A binder for this site on an HTH arsR-type domain-containing protein has to satisfy two kinds of chemistry at once. The mostly helical surface mixes nonpolar side chains, which favor burial, with acidic and basic ones, which need water or a polar partner.

The target sequence is: MNKCSHSYTETIFDMEMLLYKKQAAMAKAIGHPIRIAALEFVAGGEQCVCDIAEAVGTERSNLSKHLSVMVNAGVLASRKDGLKVMYRVKTPCVVRFLDCLKDCLKEQAAEQRKILDAMG

The starting binder is a nanobody: QVKLEESGGGLVQAGGSLRLSCAASGSTFRIYVMGWFRQAPGKEREFVADIYLNLDFTYYADSVKGRFTIYRDNYKNTVYLQMNSLKPEDTAVYYCNAKKLGSIGGYWGQGTQVTVSS

Predicted starting complex, target first:
Amino acid sequence: MNKCSHSYTETIFDMEMLLYKKQAAMAKAIGHPIRIAALEFVAGGEQCVCDIAEAVGTERSNLSKHLSVMVNAGVLASRKDGLKVMYRVKTPCVVRFLDCLKDCLKEQAAEQRKILDAMG
Amino acid sequence: QVKLEESGGGLVQAGGSLRLSCAASGSTFRIYVMGWFRQAPGKEREFVADIYLNLDFTYYADSVKGRFTIYRDNYKNTVYLQMNSLKPEDTAVYYCNAKKLGSIGGYWGQGTQVTVSS
Repeated sequence: MNKCSHSYTETIFDMEMLLYKKQAAMAKAIGHPIRIAALEFVAGGEQCVCDIAEAVGTERSNLSKHLSVMVNAGVLASRKDGLKVMYRVKTPCVVRFLDCLKDCLKEQAAEQRKILDAMG
Repeated sequence: QVKLEESGGGLVQAGGSLRLSCAASGSTFRIYVMGWFRQAPGKEREFVADIYLNLDFTYYADSVKGRFTIYRDNYKNTVYLQMNSLKPEDTAVYYCNAKKLGSIGGYWGQGTQVTVSS
């Protein structure tokens, strides 16, 4: 970018947009109730697909599709262990992000309760 | 029910070191993250560091990064906070915190005082 900056917007914006696209892809990979529940369960340690399906309360075939989305996005990793497929968290910062979202939801609920209590 | 017990606080000169310990007891099954917060007089409680016990993942507040290290015991539900290069600004009550899978709430210890004299 030169000192006159008459073409500067195209360079800076293009680089930031690529990052935003990558961020959006990762957010989309976790943007489903089943995937959030599965990820939270696996945050407690590596788990087989059967135990994840039981914990989340969905059919294994449906769960496998959701887990594949997260593996393809690099959120989870899988491995075979005999006849089982095991899943582990590959990107732990995503789990921390979800915990932050929980905290935000708790604060929103607490603020609404304060408003209702003041009215009554 | 989870009970958290902090220890290791005390008085130390600036530039010194302390190690805090937090031992979890009771229903510790499915605790997945433990960490530390601190509260100085007249200030809000602030995050210091946490460790995701099954993910080998730690995270630090910018104000302590490079000086503090959080780590766990291999065999126990105990986490440690090694605090090096302490400053008077680190003076606070330090609270241990833990979260459990499937639980909305967290668990807090009673706190341990750290005082750093200039």

Every effect described here rests on how a predictive model rates the interface, so structures and outcomes alike are computed, not measured. Residues are numbered sequentially along each chain, not by an antibody scheme.

At the start, the binder's Phe47, Tyr52, Phe57 and Tyr59 surround target Arg96, which forms a salt bridge with binder Asp50. The binder's Tyr32 and Tyr52 hydrogen-bond to target Asp99, and its Lys99 pairs with target Asp103. Each candidate makes substitutions in the binding loops (CDRs) of the running best.

What happens on changing phenylalanine 57 to tyrosine in CDR2 and glycine 102 to phenylalanine in CDR3? Predicted binding is stronger, and both substitutions are kept. Tyr57 preserves the old ring's contacts with target Pro92, Cys93 and Arg96. Where glycine only grazed target Glu40, Phe102 lies against Glu40 and Phe41 and makes a backbone hydrogen bond to Glu40. That added burial may explain the gain, though neither substitution is tested alone.

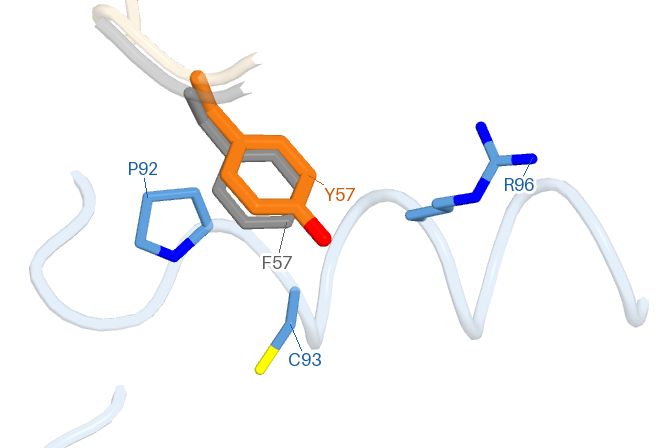
Phenylalanine 57 to tyrosine beside target Pro92, Cys93 and Arg96, with the old side chain gray, the new orange and the target blue. The close-ups each come from a single predicted structure, whose polar contacts are dashed; only those that persist from model to model count as bonds in the text.

How does CDR2 take leucine 55 to isoleucine with tyrosine 57 to glutamate? The modelled interface deteriorates sharply, and no reliable pose emerges. In the running best, Leu55 rests on target Ala43, Val89, Pro92 and Val95. Altered branching there, or a charge replacing the ring at 57, could be responsible.

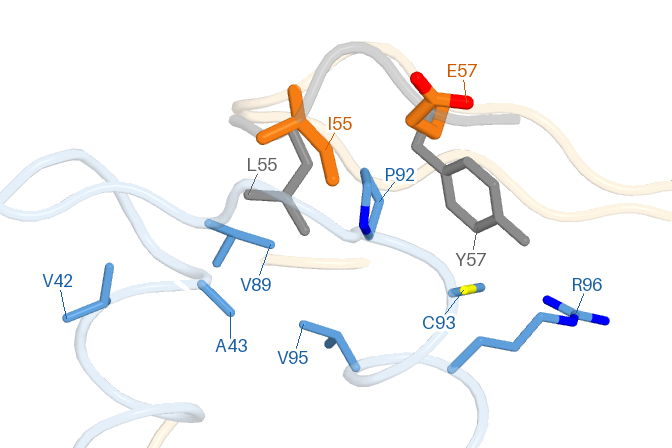
Leucine 55 to isoleucine and tyrosine 57 to glutamate, near target Val89, Pro92 and Arg96.

What about aspartate 50 to tyrosine and tyrosine 59 to lysine, also in CDR2? This pair is expected to reduce affinity greatly. The binder cannot be placed with confidence, but the substitutions remove the salt-bridge partner of target Arg96 and exchange a ring beside it for a potentially repulsive positive charge.

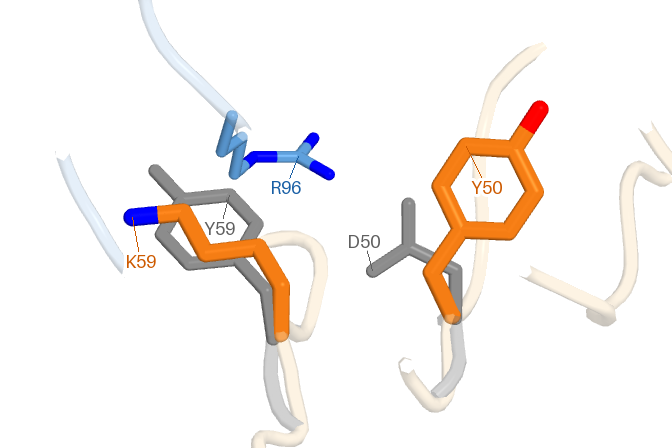
Aspartate 50 to tyrosine and tyrosine 59 to lysine, overlaid on the earlier pose around target Arg96.

What does leucine 55 to phenylalanine do alone? Predicted binding is weaker. The ring meets the same four nonpolar target residues as leucine, so the contacts do not explain the loss; its shape may simply fit less well.

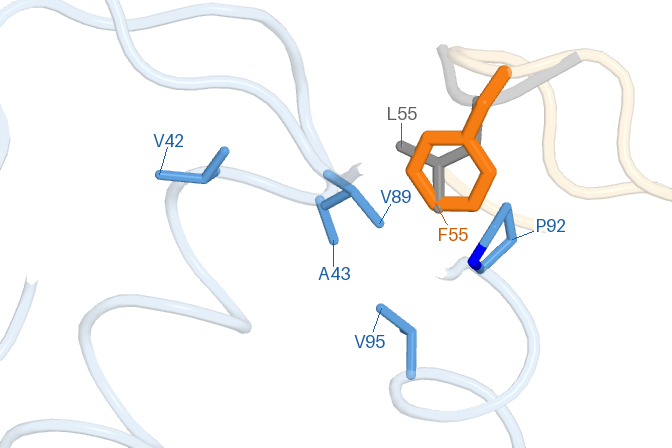
Leucine 55 to phenylalanine among target Ala43, Val89, Pro92 and Val95.

How does tyrosine 57 to isoleucine fare alongside serine 103 to tyrosine in CDR3? The candidate's predicted binding is much weaker. Ile57 keeps target Pro92 but loses Cys93 and Arg96, while Tyr103, like the serine, only brushes target Glu40. The lost packing seems the likelier cause.

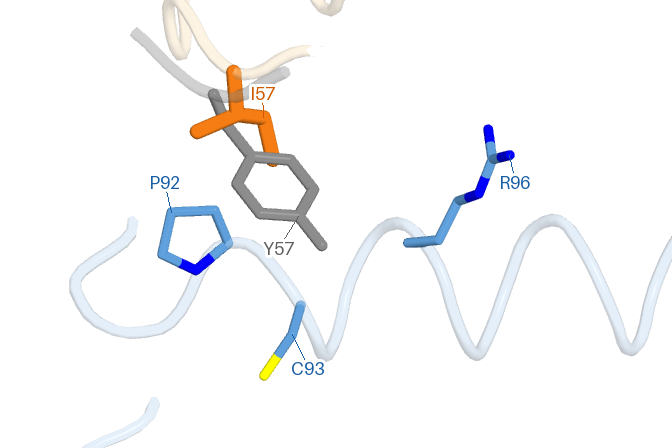
Tyrosine 57 to isoleucine beside target Pro92, Cys93 and Arg96.

What follows from returning tyrosine 57 to phenylalanine while changing tyrosine 59 to leucine? Expected affinity falls steeply, with no trustworthy pose to inspect. Since Phe57 packs against the target in the starting design, suspicion falls on removing the binder's Tyr59 ring from target Arg96, although that change is not isolated.

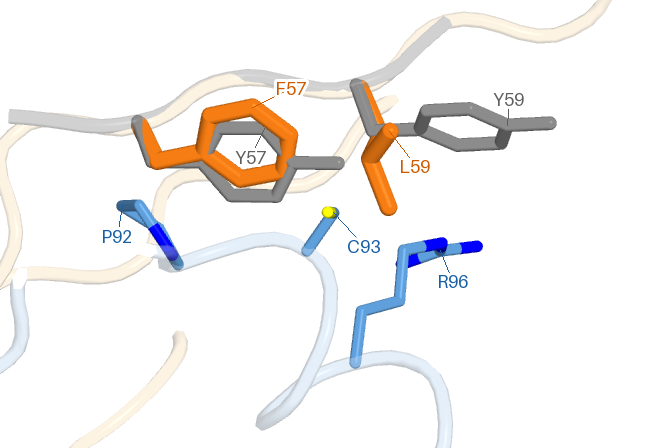
Tyrosine 57 to phenylalanine and tyrosine 59 to leucine, overlaid on the earlier pose by target Pro92, Cys93 and Arg96.

And tyrosine 57 to methionine, with isoleucine 104 to tyrosine in CDR3? The modelled interface deteriorates badly. Met57 reaches target Pro92 and Cys93 but not Arg96, and Tyr104 merely repeats isoleucine's contacts with target Lys106. Binder Tyr52 gains packing on target Asp99, evidently too little to compensate. Position 57 may need a ring, which suits arginine's flat, charged end.

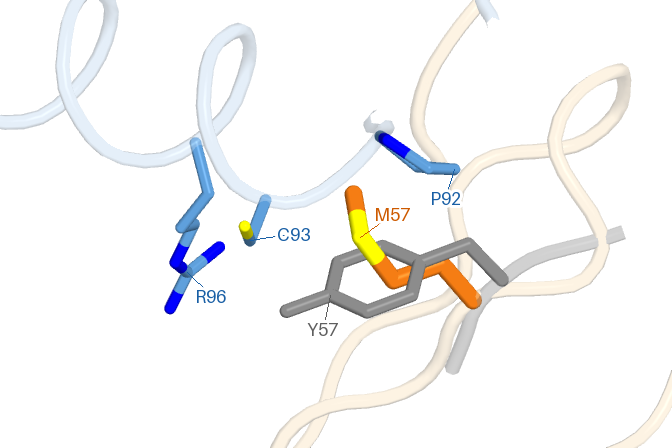
Tyrosine 57 to methionine beside target Pro92, Cys93 and Arg96.

What comes of glycine 105 to aspartate and glycine 106 to aspartate in CDR3? Together they are expected to enhance affinity, and both join the running best. Neither glycine had a lasting contact. Now Asp106 forms a salt bridge with target Lys106, which Asp105 lightly touches. The attraction apparently outweighs placing binder Asp106 near the like charge of target Asp103.

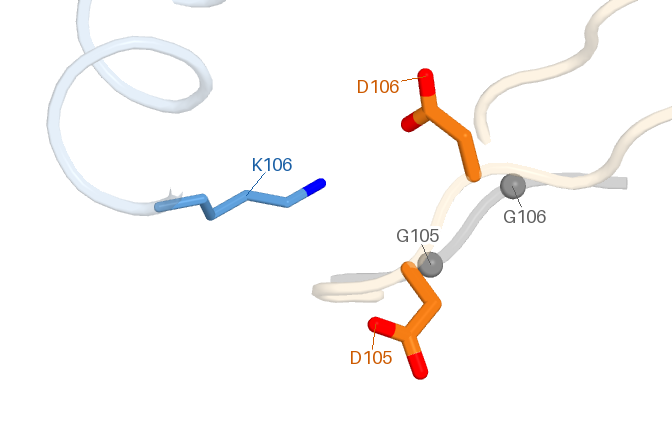
Glycines 105 and 106 to aspartate, near target Lys106.

How does CDR1 respond to arginine 30 to leucine and tyrosine 32 to asparagine? Predicted binding weakens. Position 30 loses only a glancing contact with target Phe41. Asn32 gives up tyrosine's hydrogen bond and packing with target Asp99, probably the greater cost, and just skims target Ala43 and Gly44.

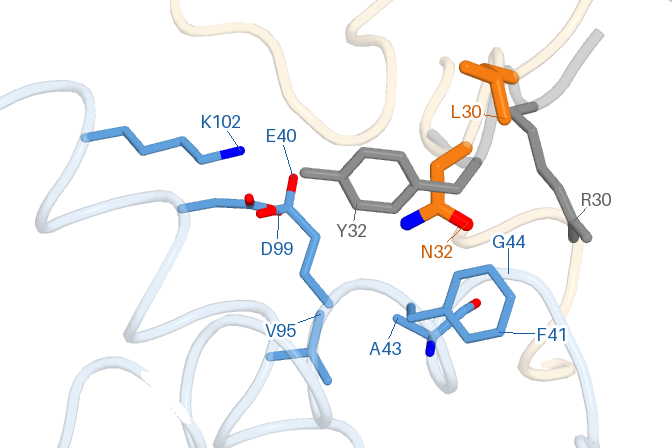
Arginine 30 to leucine and tyrosine 32 to asparagine, with target Phe41, Ala43, Gly44 and Asp99.

What if CDR3 changes lysine 100 to proline and phenylalanine 102 to glycine? The modelled interface deteriorates. Gly102 loses the packing on target Glu40 and Phe41 and the backbone hydrogen bond. Lys100 hardly met the target, but proline could also constrain the loop, so the blame may be shared.

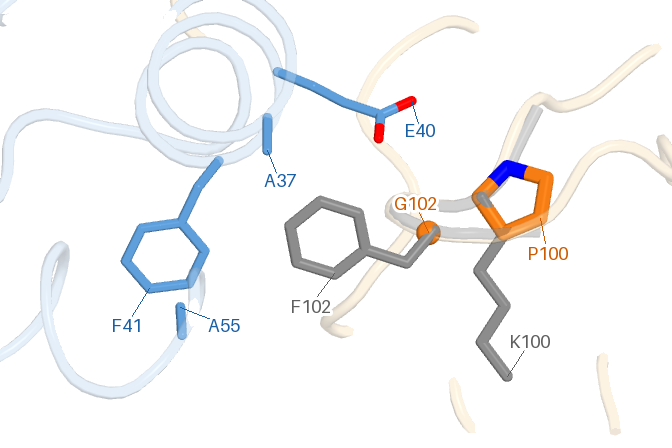
Lysine 100 to proline and phenylalanine 102 to glycine, near target Glu40 and Phe41.

Where does tyrosine 32 to asparagine lead when paired with leucine 55 to methionine? It leads to weaker predicted binding. Met55 covers leucine's patch plus target Val95, which leucine no longer contacts in the running best. Asn32 has no stable contact, again suggesting that it is too short to reach target Asp99.

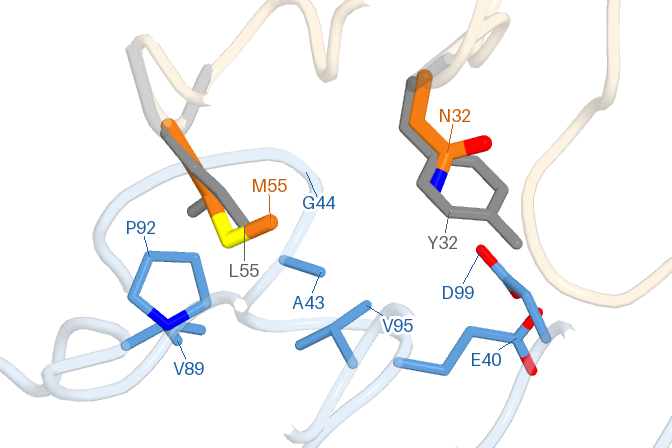
Tyrosine 32 to asparagine and leucine 55 to methionine, with target Val89, Pro92, Val95 and Asp99.

What is the effect of leucine 55 to threonine by itself? It is expected to reduce affinity severely, and leaves no dependable pose. A shorter, polar side chain is presumably a poor cover for target Ala43, Val89 and Pro92.

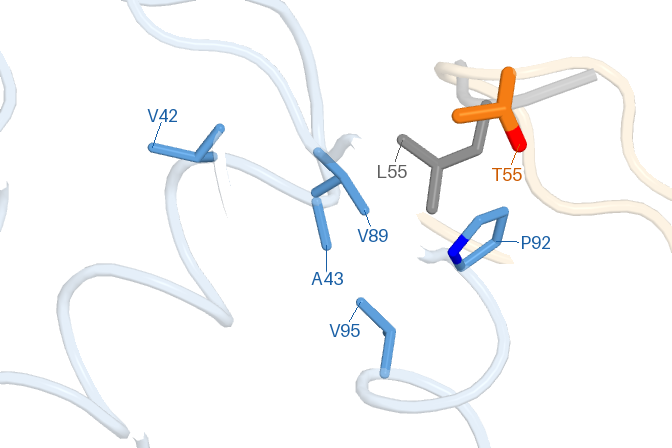
Leucine 55 to threonine among target Ala43, Val89 and Pro92.

How do asparagine 54 to glycine and leucine 55 to tyrosine play out in CDR2? Predicted binding is far weaker. Tyr55 gains hydrogen bonds to the backbone of target Val42 and Val89 but leaves Pro92, and Gly54 largely releases target Gly44 and Gly45. Binder Tyr57 also loses its packing on target Cys93 and Arg96. New hydrogen bonds apparently cannot repay the disrupted packing.

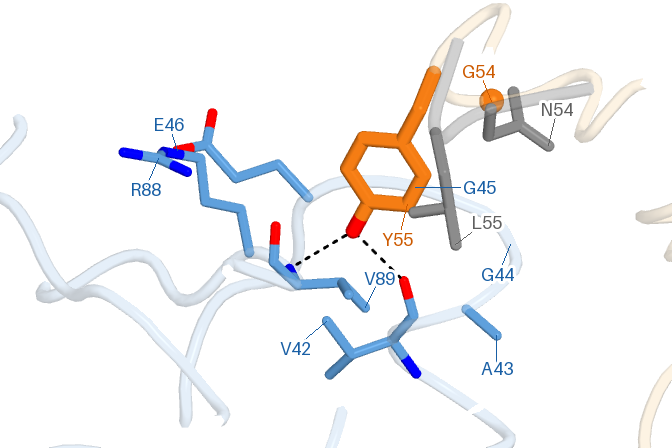
Asparagine 54 to glycine and leucine 55 to tyrosine, near target Val42, Gly44, Gly45 and Val89.

What about leucine 101 to isoleucine in CDR3? The modelled interface improves, making this candidate the running best. The side chain moves from target Glu40 and Gly44 to Phe41, while binder Tyr32 gains packing on Glu40. An aromatic ring is plausibly a better neighbor for a hydrocarbon side chain than glutamate is.

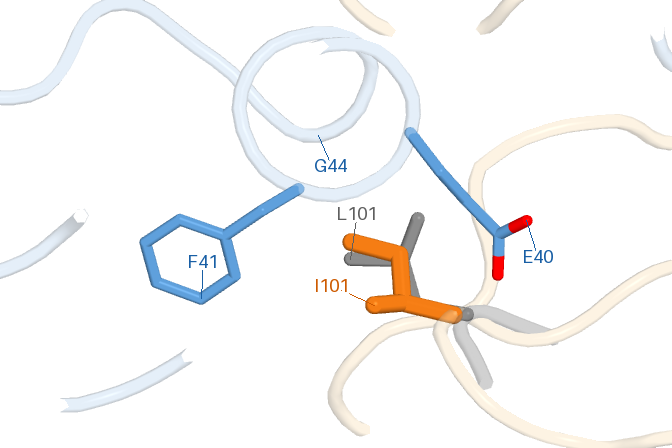
Leucine 101 to isoleucine beside target Glu40, Phe41 and Gly44.

What results from valine 33 to asparagine in CDR1 with isoleucine 104 to phenylalanine? Predicted binding is essentially unchanged, and neither is kept. Phe104 adds packing on target Lys102 and Lys106, while position 33 loses a faint contact with target Asp99. Elsewhere, binder Lys99 loses its salt bridge and binder Phe102 its packing on target Glu40, so gains and losses may cancel.

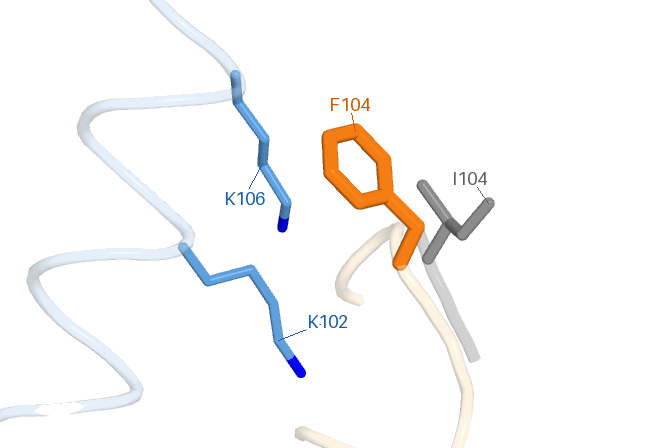
Isoleucine 104 to phenylalanine beside target Lys102 and Lys106.

How does phenylalanine 102 to asparagine fare alone? It is expected to reduce affinity. In the running best, the ring lies against target Ala37, Glu40, Phe41 and Ala55. Asparagine retains only the backbone hydrogen bond to Glu40, which suggests that the ring's packing matters in its own right.

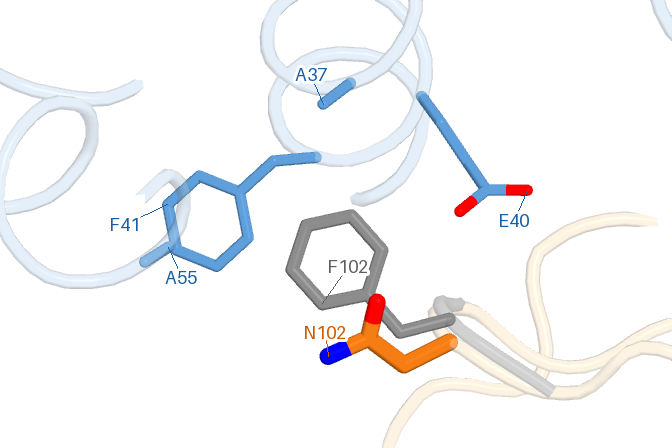
Phenylalanine 102 to asparagine among target Ala37, Glu40, Phe41 and Ala55.

What do lysine 99 to arginine and phenylalanine 102 to lysine do in CDR3? The modelled interface deteriorates. Arg99 forms salt bridges with both target Asp99 and Asp103 but sits near the positive target Lys106. Binder Lys102 hydrogen-bonds to the backbone of target Ala55 yet lacks the ring's packing. Either drawback could outweigh the added polar contacts.

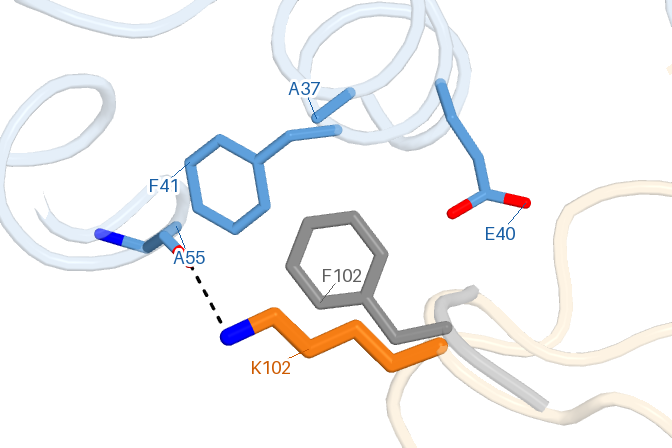
Phenylalanine 102 to lysine among target Ala37, Glu40, Phe41 and Ala55.

The best design overall carries phenylalanine 57 to tyrosine, leucine 101 to isoleucine, glycine 102 to phenylalanine, and glycines 105 and 106 to aspartate. Its interface is confidently modelled, and its predicted binding is far stronger than at the start.

Its sequence is: QVKLEESGGGLVQAGGSLRLSCAASGSTFRIYVMGWFRQAPGKEREFVADIYLNLDYTYYADSVKGRFTIYRDNYKNTVYLQMNSLKPEDTAVYYCNAKKIFSIDDYWGQGTQVTVSS

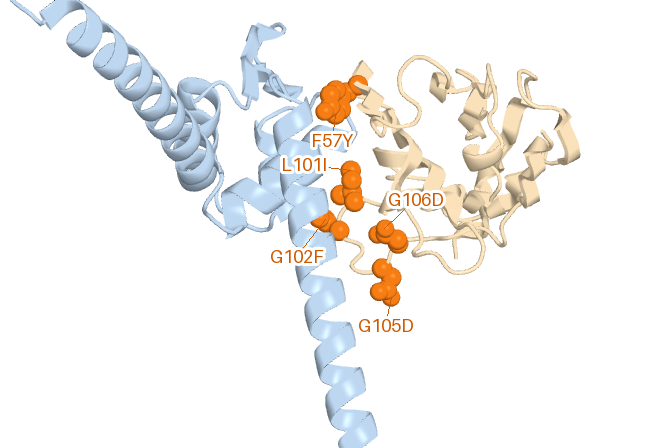
The final complex, with the target pale blue, the binder pale orange and the substituted side chains as orange spheres.

For this target, the predictions favor a binder that surrounds target Arg96 with aromatic rings at 47, 52, 57 and 59 and offers it Asp50 as a partner. On the nonpolar patches they favor leucine at binder position 55, isoleucine at 101 and phenylalanine at 102. Among polar contacts, they favor binder Tyr32 and Tyr52 at target Asp99, binder Lys99 at target Asp103, and acidic residues at binder positions 105 and 106 near target Lys106, though several of these are never varied alone. They argue against removing the rings at 32, 57, 59 or 102, making position 55 aromatic or polar, and trading close packing for extra hydrogen bonds.